The surface that this antibody covered lay on a HicB family antitoxin from Methanomicrobiales, part of a type II toxin-antitoxin system. It comprised an exposed strand, a neighbouring helix bearing hydrophobic side chains, and a rim rich in acidic residues. All structures and binding effects here were computed, not measured, and the predictions may be mistaken.

Target sequence: MQNKYPIEIFYSHDDEGYISIAPDLSGCSAFGETEEKALSEVKIAIALWIEAALGEGRTVPEPSNRTILDKIIAYQKASVI

Starting antibody Fv, heavy and light variable domains: VH: QVQLVQSGAEVKKPGSSVKVSCKASGGSISSNDISWVRQAPGQGLEWMGWIKASEGKTNYAQKFQGRVIITADESSNTAYMELNSLKSEDTAVYYCAKALYLIAAAPLGLYVEILRIWGQGTMVTVSS VL: DIVLTQTPLSLPVSLGDQASISCRSSQSFQNLFQLGAIHWYLQKPGQSPKLLIYKVSDRKSGVPDRFSGSGSGTDFTLKISRVEAEDLGVYFCSQGLHYSPYTFGAGTKLELK

A model of the two together, with the target as the first chain:
Amino acid sequence: MQNKYPIEIFYSHDDEGYISIAPDLSGCSAFGETEEKALSEVKIAIALWIEAALGEGRTVPEPSNRTILDKIIAYQKASVI
Amino acid sequence: QVQLVQSGAEVKKPGSSVKVSCKASGGSISSNDISWVRQAPGQGLEWMGWIKASEGKTNYAQKFQGRVIITADESSNTAYMELNSLKSEDTAVYYCAKALYLIAAAPLGLYVEILRIWGQGTMVTVSS
Amino acid sequence: DIVLTQTPLSLPVSLGDQASISCRSSQSFQNLFQLGAIHWYLQKPGQSPKLLIYKVSDRKSGVPDRFSGSGSGTDFTLKISRVEAEDLGVYFCSQGLHYSPYTFGAGTKLELK
Repeated sequence: MQNKYPIEIFYSHDDEGYISIAPDLSGCSAFGETEEKALSEVKIAIALWIEAALGEGRTVPEPSNRTILDKIIAYQKASVI
Repeated sequence: QVQLVQSGAEVKKPGSSVKVSCKASGGSISSNDISWVRQAPGQGLEWMGWIKASEGKTNYAQKFQGRVIITADESSNTAYMELNSLKSEDTAVYYCAKALYLIAAAPLGLYVEILRIWGQGTMVTVSS
Repeated sequence: DIVLTQTPLSLPVSLGDQASISCRSSQSFQNLFQLGAIHWYLQKPGQSPKLLIYKVSDRKSGVPDRFSGSGSGTDFTLKISRVEAEDLGVYFCSQGLHYSPYTFGAGTKLELK
């Protein structure tokens, strides 16, 4: 399904491949030998994180970039007047 | 490019201890878990435990709990495995291996990991 | 602990044969871990084990495409489409689900007839 969480991908020399993380979901990460594989794997890790959190009755954090984007849009609308 | 180089073969008497070293080069021993796995002659692989050097944490297989001590020295980039009260059944090749997390949701205790890089192995022979 | 049962324990082949190795898990990887916590290592004579395939079917970089992994639930398979001399050795399946200890299958020795 469509992912709504921000994703960061970076190369790890120690692991000789790419690490992907979802910064809004603590400790949510994945690995891929290519950027594209790391992206697909972290989407799986995000789904697993959310499913496990809900199964334990934990709150799932909201995606942070939507909050930031909403504030930017509100500010820009107020400025255009 | 990361390599793990282990200390040389040892011959030990029953009841004694052995301490095997595992030095990393081309990368840090603290970036991922270091596991120890042994293989008795003609036998399969048996996981003994791991260390997360960056967190100072260890996890031992129940079979070895109380006999194995896994440590790391970040300044020398070296991990160690000490096995006490040796018996003839402990005759084996001992490997260190560096893990890689394929998928993690760490606060929830959910990982999928592999042992990506293996040392060359250290033969420990326990005989009278 | 998750027990992994490999069959066969010895697999004599001729070069060019197809080879198939089975790994059966004592527990199903149904829920979050259906994504395949089963990995395959090759240990060539006189060498340490080396990762071959991870997460059921993902070949490690540099592994020839004659190796393929498949499976789900409790049943997993490694196939070699055309065995070459460099493929001889012992194959181990393993699982690395954290909250439980690493376990390995007993190994399958791929050897010449």

Residues are numbered sequentially along each chain, not by an antibody convention. Those marked heavy or light belong to the binder.

At the start, heavy CDR-H3 ran along the target's strand, making backbone hydrogen bonds to Gly27, Ser29 and Phe31 and laying side chains against the helix. Heavy CDR-H1 and the base of CDR-H3 met target Asp14, Asp15 and Glu16, while light CDR-L2 faced target Glu33, Lys37 and Glu41. Each design was made from, and compared with, the best so far, called the incumbent.

Heavy Leu102Ala together with light Ser61Ile appeared to lower predicted affinity. Both positions kept their backbone hydrogen bonds, to target Phe31 and Glu33 respectively, and the isoleucine added contact with Glu33. However, heavy Arg116 left target Asp14, Asp15 and Glu16 for Phe31 and Glu33. That shift may have been costly, but neither change could be blamed individually.

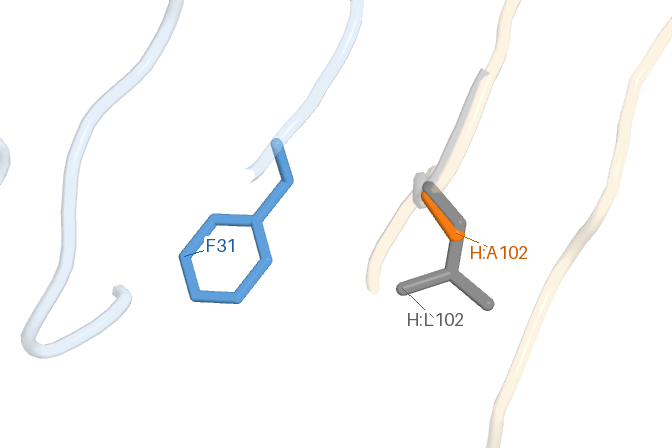
Heavy Leu102Ala is shown beside target Phe31, with the old side chain in gray, the new one in orange and the target in blue. Throughout, dashed lines are the polar contacts of just the one model drawn; the text counts only contacts that most of the models share.

Heavy Asn32Arg probably made no difference to modelled binding, and the incumbent stayed. A hydrogen bond to target Asp15 became a salt bridge. An exposed ion pair often gains little over a neutral hydrogen bond, because both charges must give up some water.

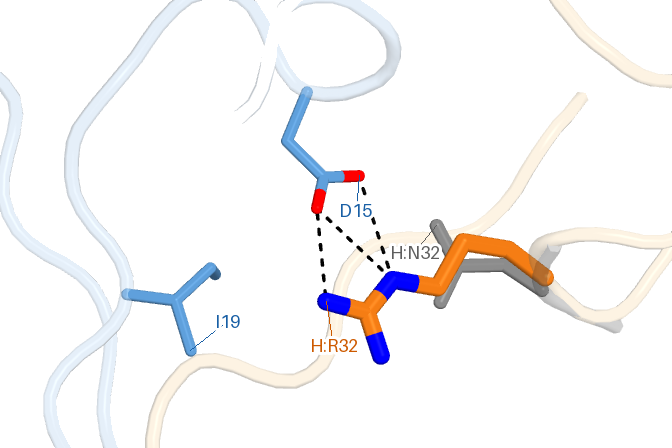
Heavy Asn32Arg is shown with target Asp15 and Ile19.

As a result of heavy Ile103Ala, predicted affinity decreased. The isoleucine had rested against Ile44 and Ala45 of the target helix, whereas alanine only grazed target Ser29 and Ala30. Light Leu32 also lost target Leu48 and Glu51. A methyl group was presumably too short to fill the space between strand and helix.

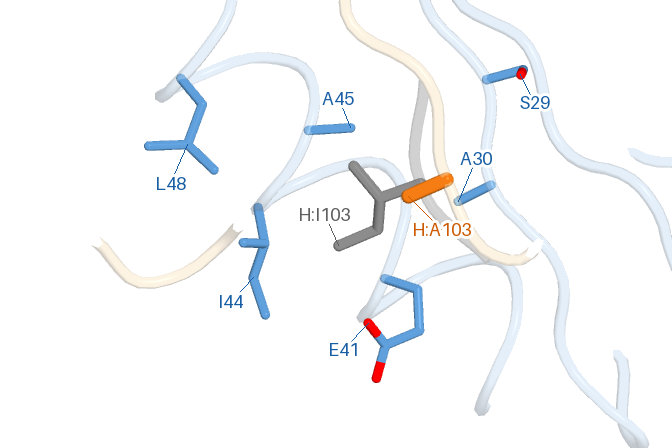
Heavy Ile103Ala is shown with target Ser29, Ala30, Ile44 and Ala45.

The heavy Gly27Lys variant was predicted to bind less tightly than the incumbent. Lysine lay against target Asp14, which glycine had hardly reached, but formed no salt bridge. Heavy Ser31 and Asn32 lost their hydrogen bonds to target Asp14 and Asp15, and heavy Lys98 switched its salt bridge from Asp14 to Asp15. The added side chain seemed to disturb an existing polar network.

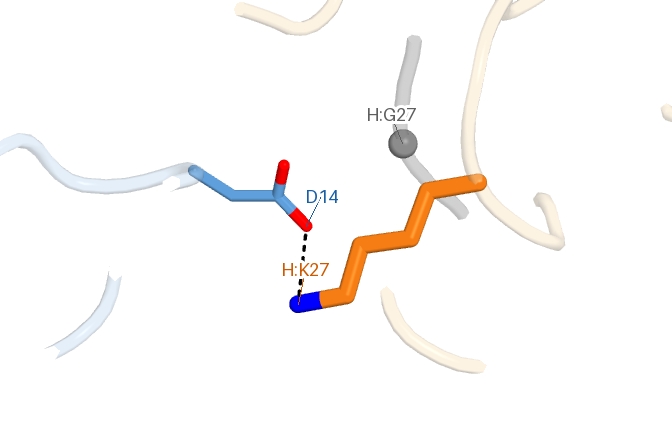
Heavy Gly27Lys is shown near target Asp14, with the old binder laid onto the new pose.

For heavy Ala105Leu with heavy Ala106Ser, predicted affinity was higher, and this design became the incumbent. Heavy Ala105 had touched only target Trp49, while leucine reached Cys28, Ala45 and Leu48 as well. Serine kept the backbone hydrogen bond to target Gly27, and light Leu32 lost target Glu51. Filling a hydrophobic pocket was the likeliest explanation, although the two changes were not tested apart.

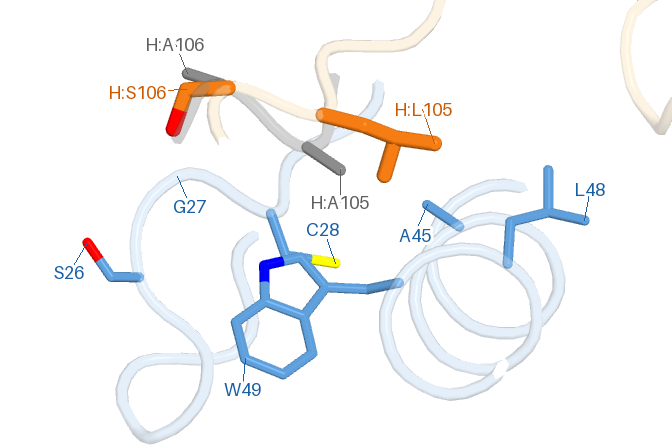
Heavy Ala105Leu and Ala106Ser are shown with target Gly27, Cys28, Ala45, Leu48 and Trp49.

Heavy Leu100Met with heavy Arg116Ile appeared to leave predicted affinity far lower. Methionine retained the leucine's contacts with target Asp15 and Phe31. Isoleucine, however, made no lasting contact, where arginine had bonded to the backbone of target Asp14 and paired with Glu16. Heavy Ser28, Asn32 and Lys98 also lost bonds to the target's aspartates. The contacts pointed toward the missing arginine, without clearing the methionine.

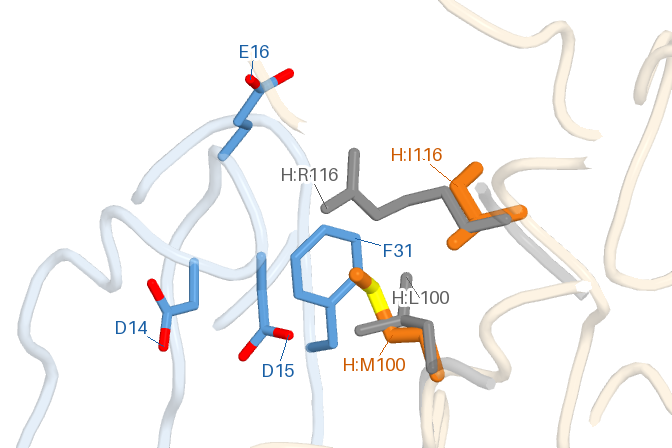
Heavy Leu100Met and Arg116Ile are shown with target Asp14, Asp15, Glu16 and Phe31.

Heavy Arg116Trp probably impaired modelled binding. The indole settled against target Phe31 and Glu33, abandoning the arginine's hold on Asp14, Asp15 and Glu16. Heavy Val2 gained contact with target Glu16, but heavy Lys98 lost its salt bridge and heavy Leu108 lost target Ala52. Aromatic contact was apparently a poor substitute for a positive charge beside these carboxylates.

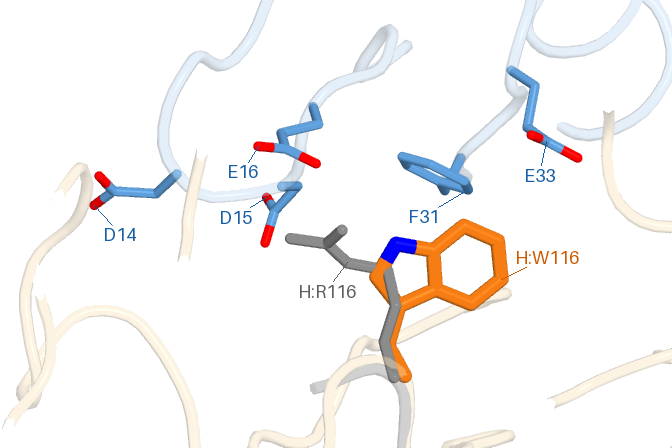
Heavy Arg116Trp is shown with target Asp14, Asp15, Glu16, Phe31 and Glu33.

With heavy Lys98Gln and heavy Leu100Tyr, predicted affinity fell sharply. The lysine had paired with target Asp14, and the leucine had sat against Asp15 and Phe31. The variant could not be placed reliably on the target, so its contacts offered no explanation. Lost charge and added bulk were both plausible causes.

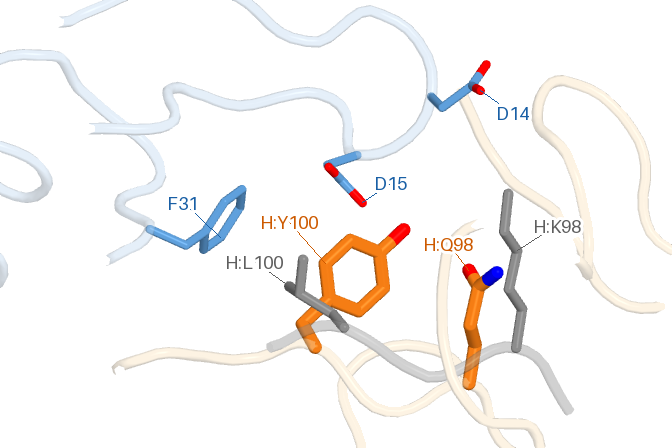
Heavy Lys98Gln and Leu100Tyr are shown with target Asp14, Asp15 and Phe31.

The light Tyr54Trp variant was expected to bind about as tightly as the incumbent, which was retained. This framework tyrosine had hydrogen-bonded to target Glu33, whereas tryptophan leaned against Phe31 and Glu33. Heavy Arg116 exchanged its close contact with target Asp15 for a hydrogen bond to that residue's backbone. The added surface may have roughly repaid the tyrosine's lost bond.

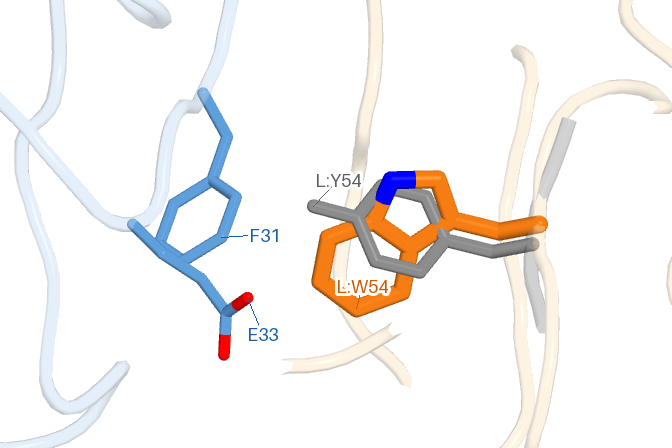
Light Tyr54Trp is shown with target Phe31 and Glu33.

For light Lys55Ile, predicted affinity was far below the incumbent's. The salt bridge to target Glu41 vanished, and isoleucine scarcely met that residue. Heavy Lys98 and Arg116 also lost their bonds to target Asp14, with the arginine bonding to the backbone of Asp15 instead. Light Asp58 lay near target Glu41, so the lysine may also have been offsetting repulsion between those negative charges.

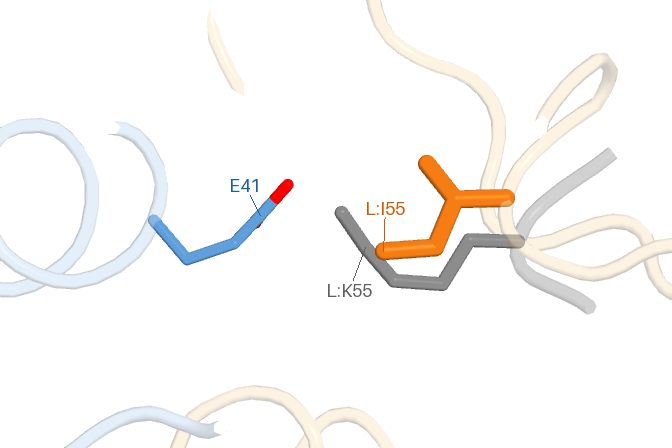
Light Lys55Ile is shown with target Glu41.

Heavy Leu100Arg with heavy Leu102Phe seemed to reduce predicted affinity greatly. The new arginine added a salt bridge and a hydrogen bond to target Asp15, and the phenylalanine lay against target Phe31 while keeping its backbone bond. Yet heavy Lys98 and Arg116 both lost their bonds to target Asp14. Placing another positive charge between them may have unsettled the site, though the phenylalanine could have contributed. New contacts must be weighed against those they displace.

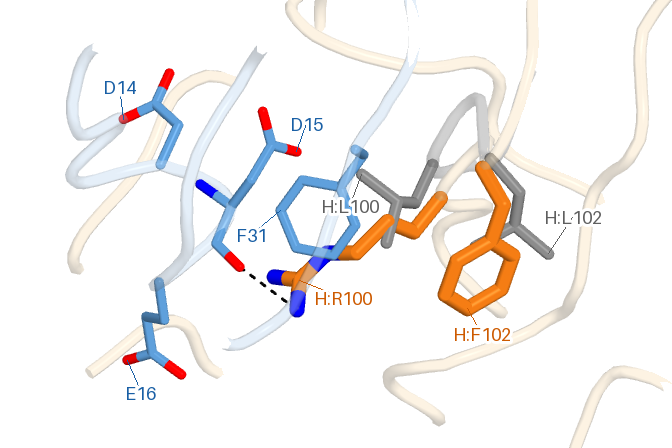
Heavy Leu100Arg and Leu102Phe are shown with target Asp14, Asp15, Glu16 and Phe31.

Heavy Leu100Ile probably weakened modelled binding. Isoleucine touched target Asp15 and Phe31 just as leucine had, but heavy Ser31, Lys98 and Arg116 all lost bonds to target Asp14, and the arginine reached toward Phe31 and Glu33. Since even an isomer had this effect, the shape of leucine seemed to matter for positioning its polar neighbours.

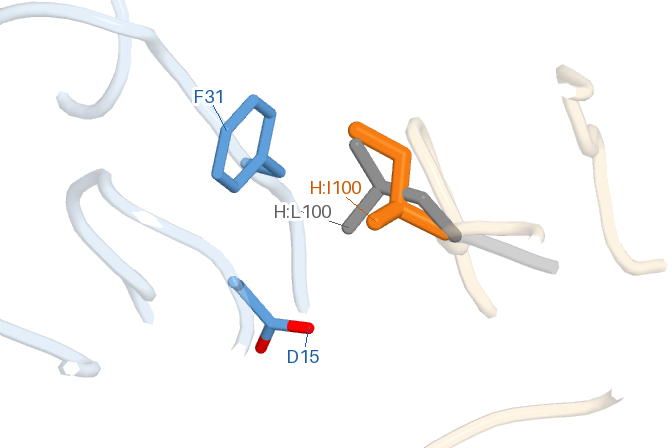
Heavy Leu100Ile is shown with target Asp15 and Phe31.

Following heavy Gly26Arg and heavy Ile103Leu, predicted affinity decreased. The glycine had brushed target Asp14, and the arginine found no stable partner. Leucine kept the isoleucine's contact with target Ala45. These contacts did not explain the loss, which could have come from either change.

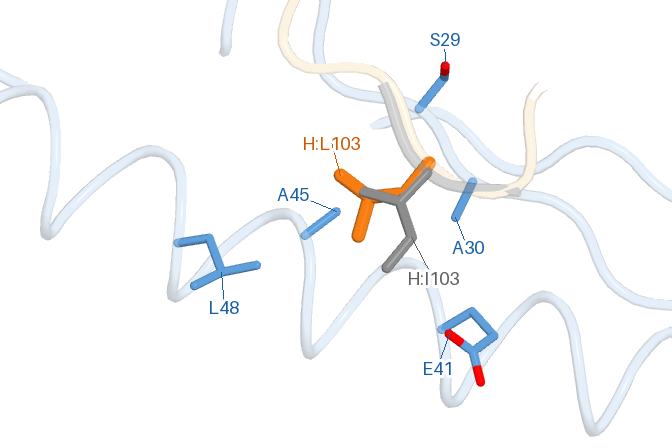
Heavy Ile103Leu is shown with target Ser29, Ala30, Ala45 and Leu48.

The heavy Leu108Phe variant was predicted to bind more tightly and became the incumbent. In the preceding incumbent, leucine had contacted only target Ala52. Phenylalanine spread across target Trp49, Ala52, Ala53, Glu56 and Arg58. A flat ring likely suited this patch, where small alanines leave room beside an indole and the nonpolar stems of charged side chains.

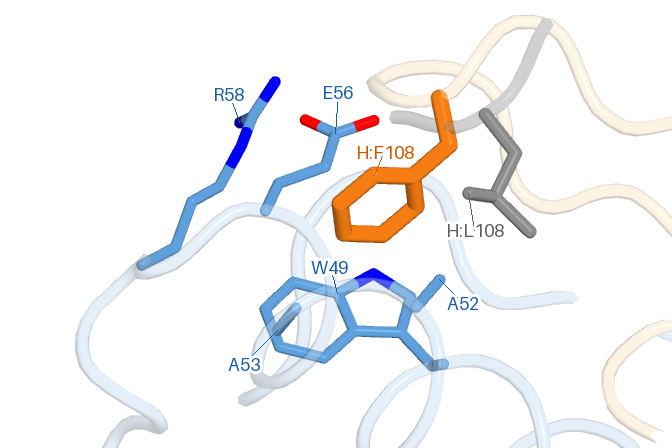
Heavy Leu108Phe is shown with target Trp49, Ala52, Ala53, Glu56 and Arg58.

For heavy Leu105Phe, predicted affinity was lower. The ring kept contact with target Leu48, and the backbone gained a hydrogen bond to Trp49, but the leucine's snug fit against Cys28, Ala45 and Trp49 was gone. Heavy Pro107 also lost target Gly27. The pocket appeared to accommodate leucine but not a larger, rigid ring.

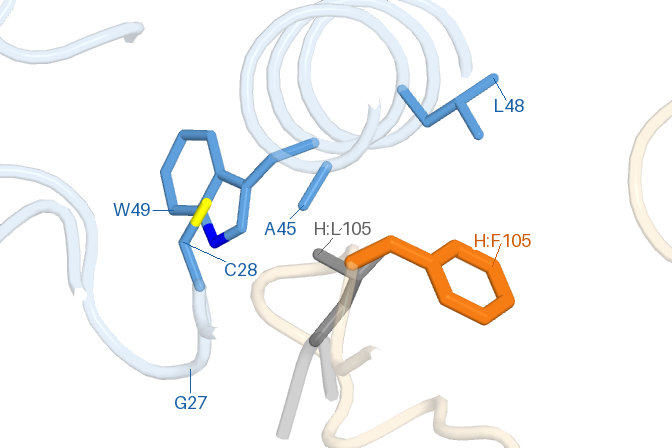
Heavy Leu105Phe is shown with target Gly27, Cys28, Ala45, Leu48 and Trp49.

Heavy Asn32Thr with heavy Phe108Leu appeared to leave predicted affinity lower. Threonine lost the hydrogen bond to target Asp15, and leucine shrank the ring's broad footprint to target Ala52 alone. The reversal agreed with the earlier comparison at heavy position 108, but the threonine's share remained unknown.

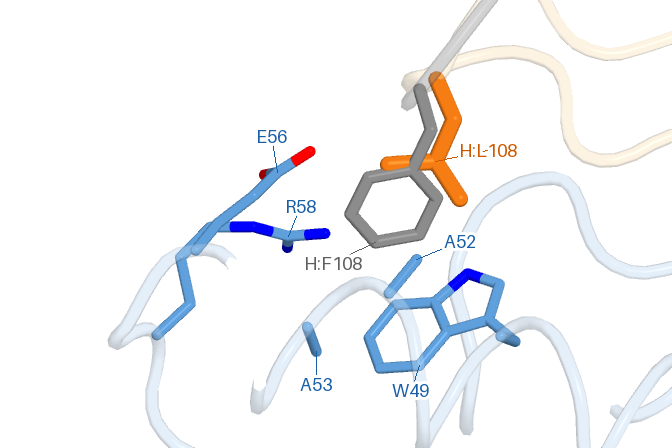
Heavy Phe108Leu is shown with target Trp49, Ala52, Ala53, Glu56 and Arg58.

The best design overall carried heavy Ala105Leu, Ala106Ser and Leu108Phe. Its modelled interface was confident, and it was predicted to bind far better than the starting antibody.

Final sequences: VH: QVQLVQSGAEVKKPGSSVKVSCKASGGSISSNDISWVRQAPGQGLEWMGWIKASEGKTNYAQKFQGRVIITADESSNTAYMELNSLKSEDTAVYYCAKALYLIALSPFGLYVEILRIWGQGTMVTVSS VL: DIVLTQTPLSLPVSLGDQASISCRSSQSFQNLFQLGAIHWYLQKPGQSPKLLIYKVSDRKSGVPDRFSGSGSGTDFTLKISRVEAEDLGVYFCSQGLHYSPYTFGAGTKLELK

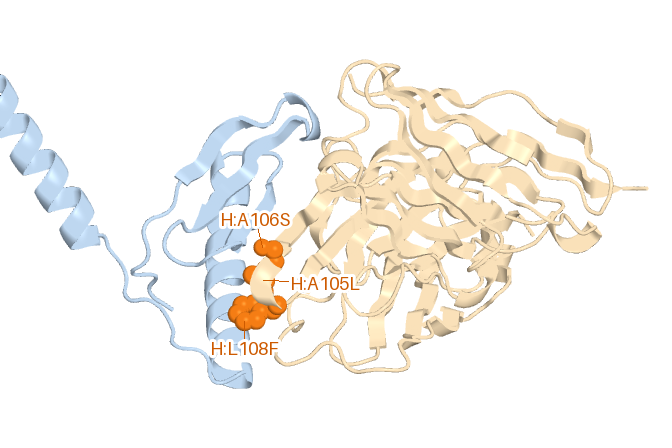
The final complex is shown with the target in pale blue, the binder in pale orange and side chains that differ from the start as orange spheres.

The predictions favored a CDR-H3 that paired its backbone with the target's strand and fitted hydrophobic side chains to the helix. That meant isoleucine at heavy 103 against target Ala45, leucine at heavy 105 among Cys28, Ala45, Leu48 and Trp49, and phenylalanine at heavy 108 over the patch from Trp49 to Arg58. Serine at heavy 106 was compatible, with no separately demonstrated benefit.

On the acidic rim, they favored keeping light Lys55 opposite target Glu41, heavy Arg116 opposite Glu16, and the CDR-H1 hydrogen bonds to Asp14 and Asp15, with leucine at heavy 100. Heavy Lys98 lost its salt bridge to target Asp14 in many poorer designs, but the final model also lacked it, so its importance was uncertain. Heavy 32 tolerated arginine, and light 54 tolerated tryptophan.

The predictions argued against shrinking heavy 103, putting a ring at heavy 105, or replacing light Lys55 or heavy Arg116 with hydrophobic residues. Nor did they reward extra positive charge near the target's aspartates, where preserving the existing network appeared to count for more.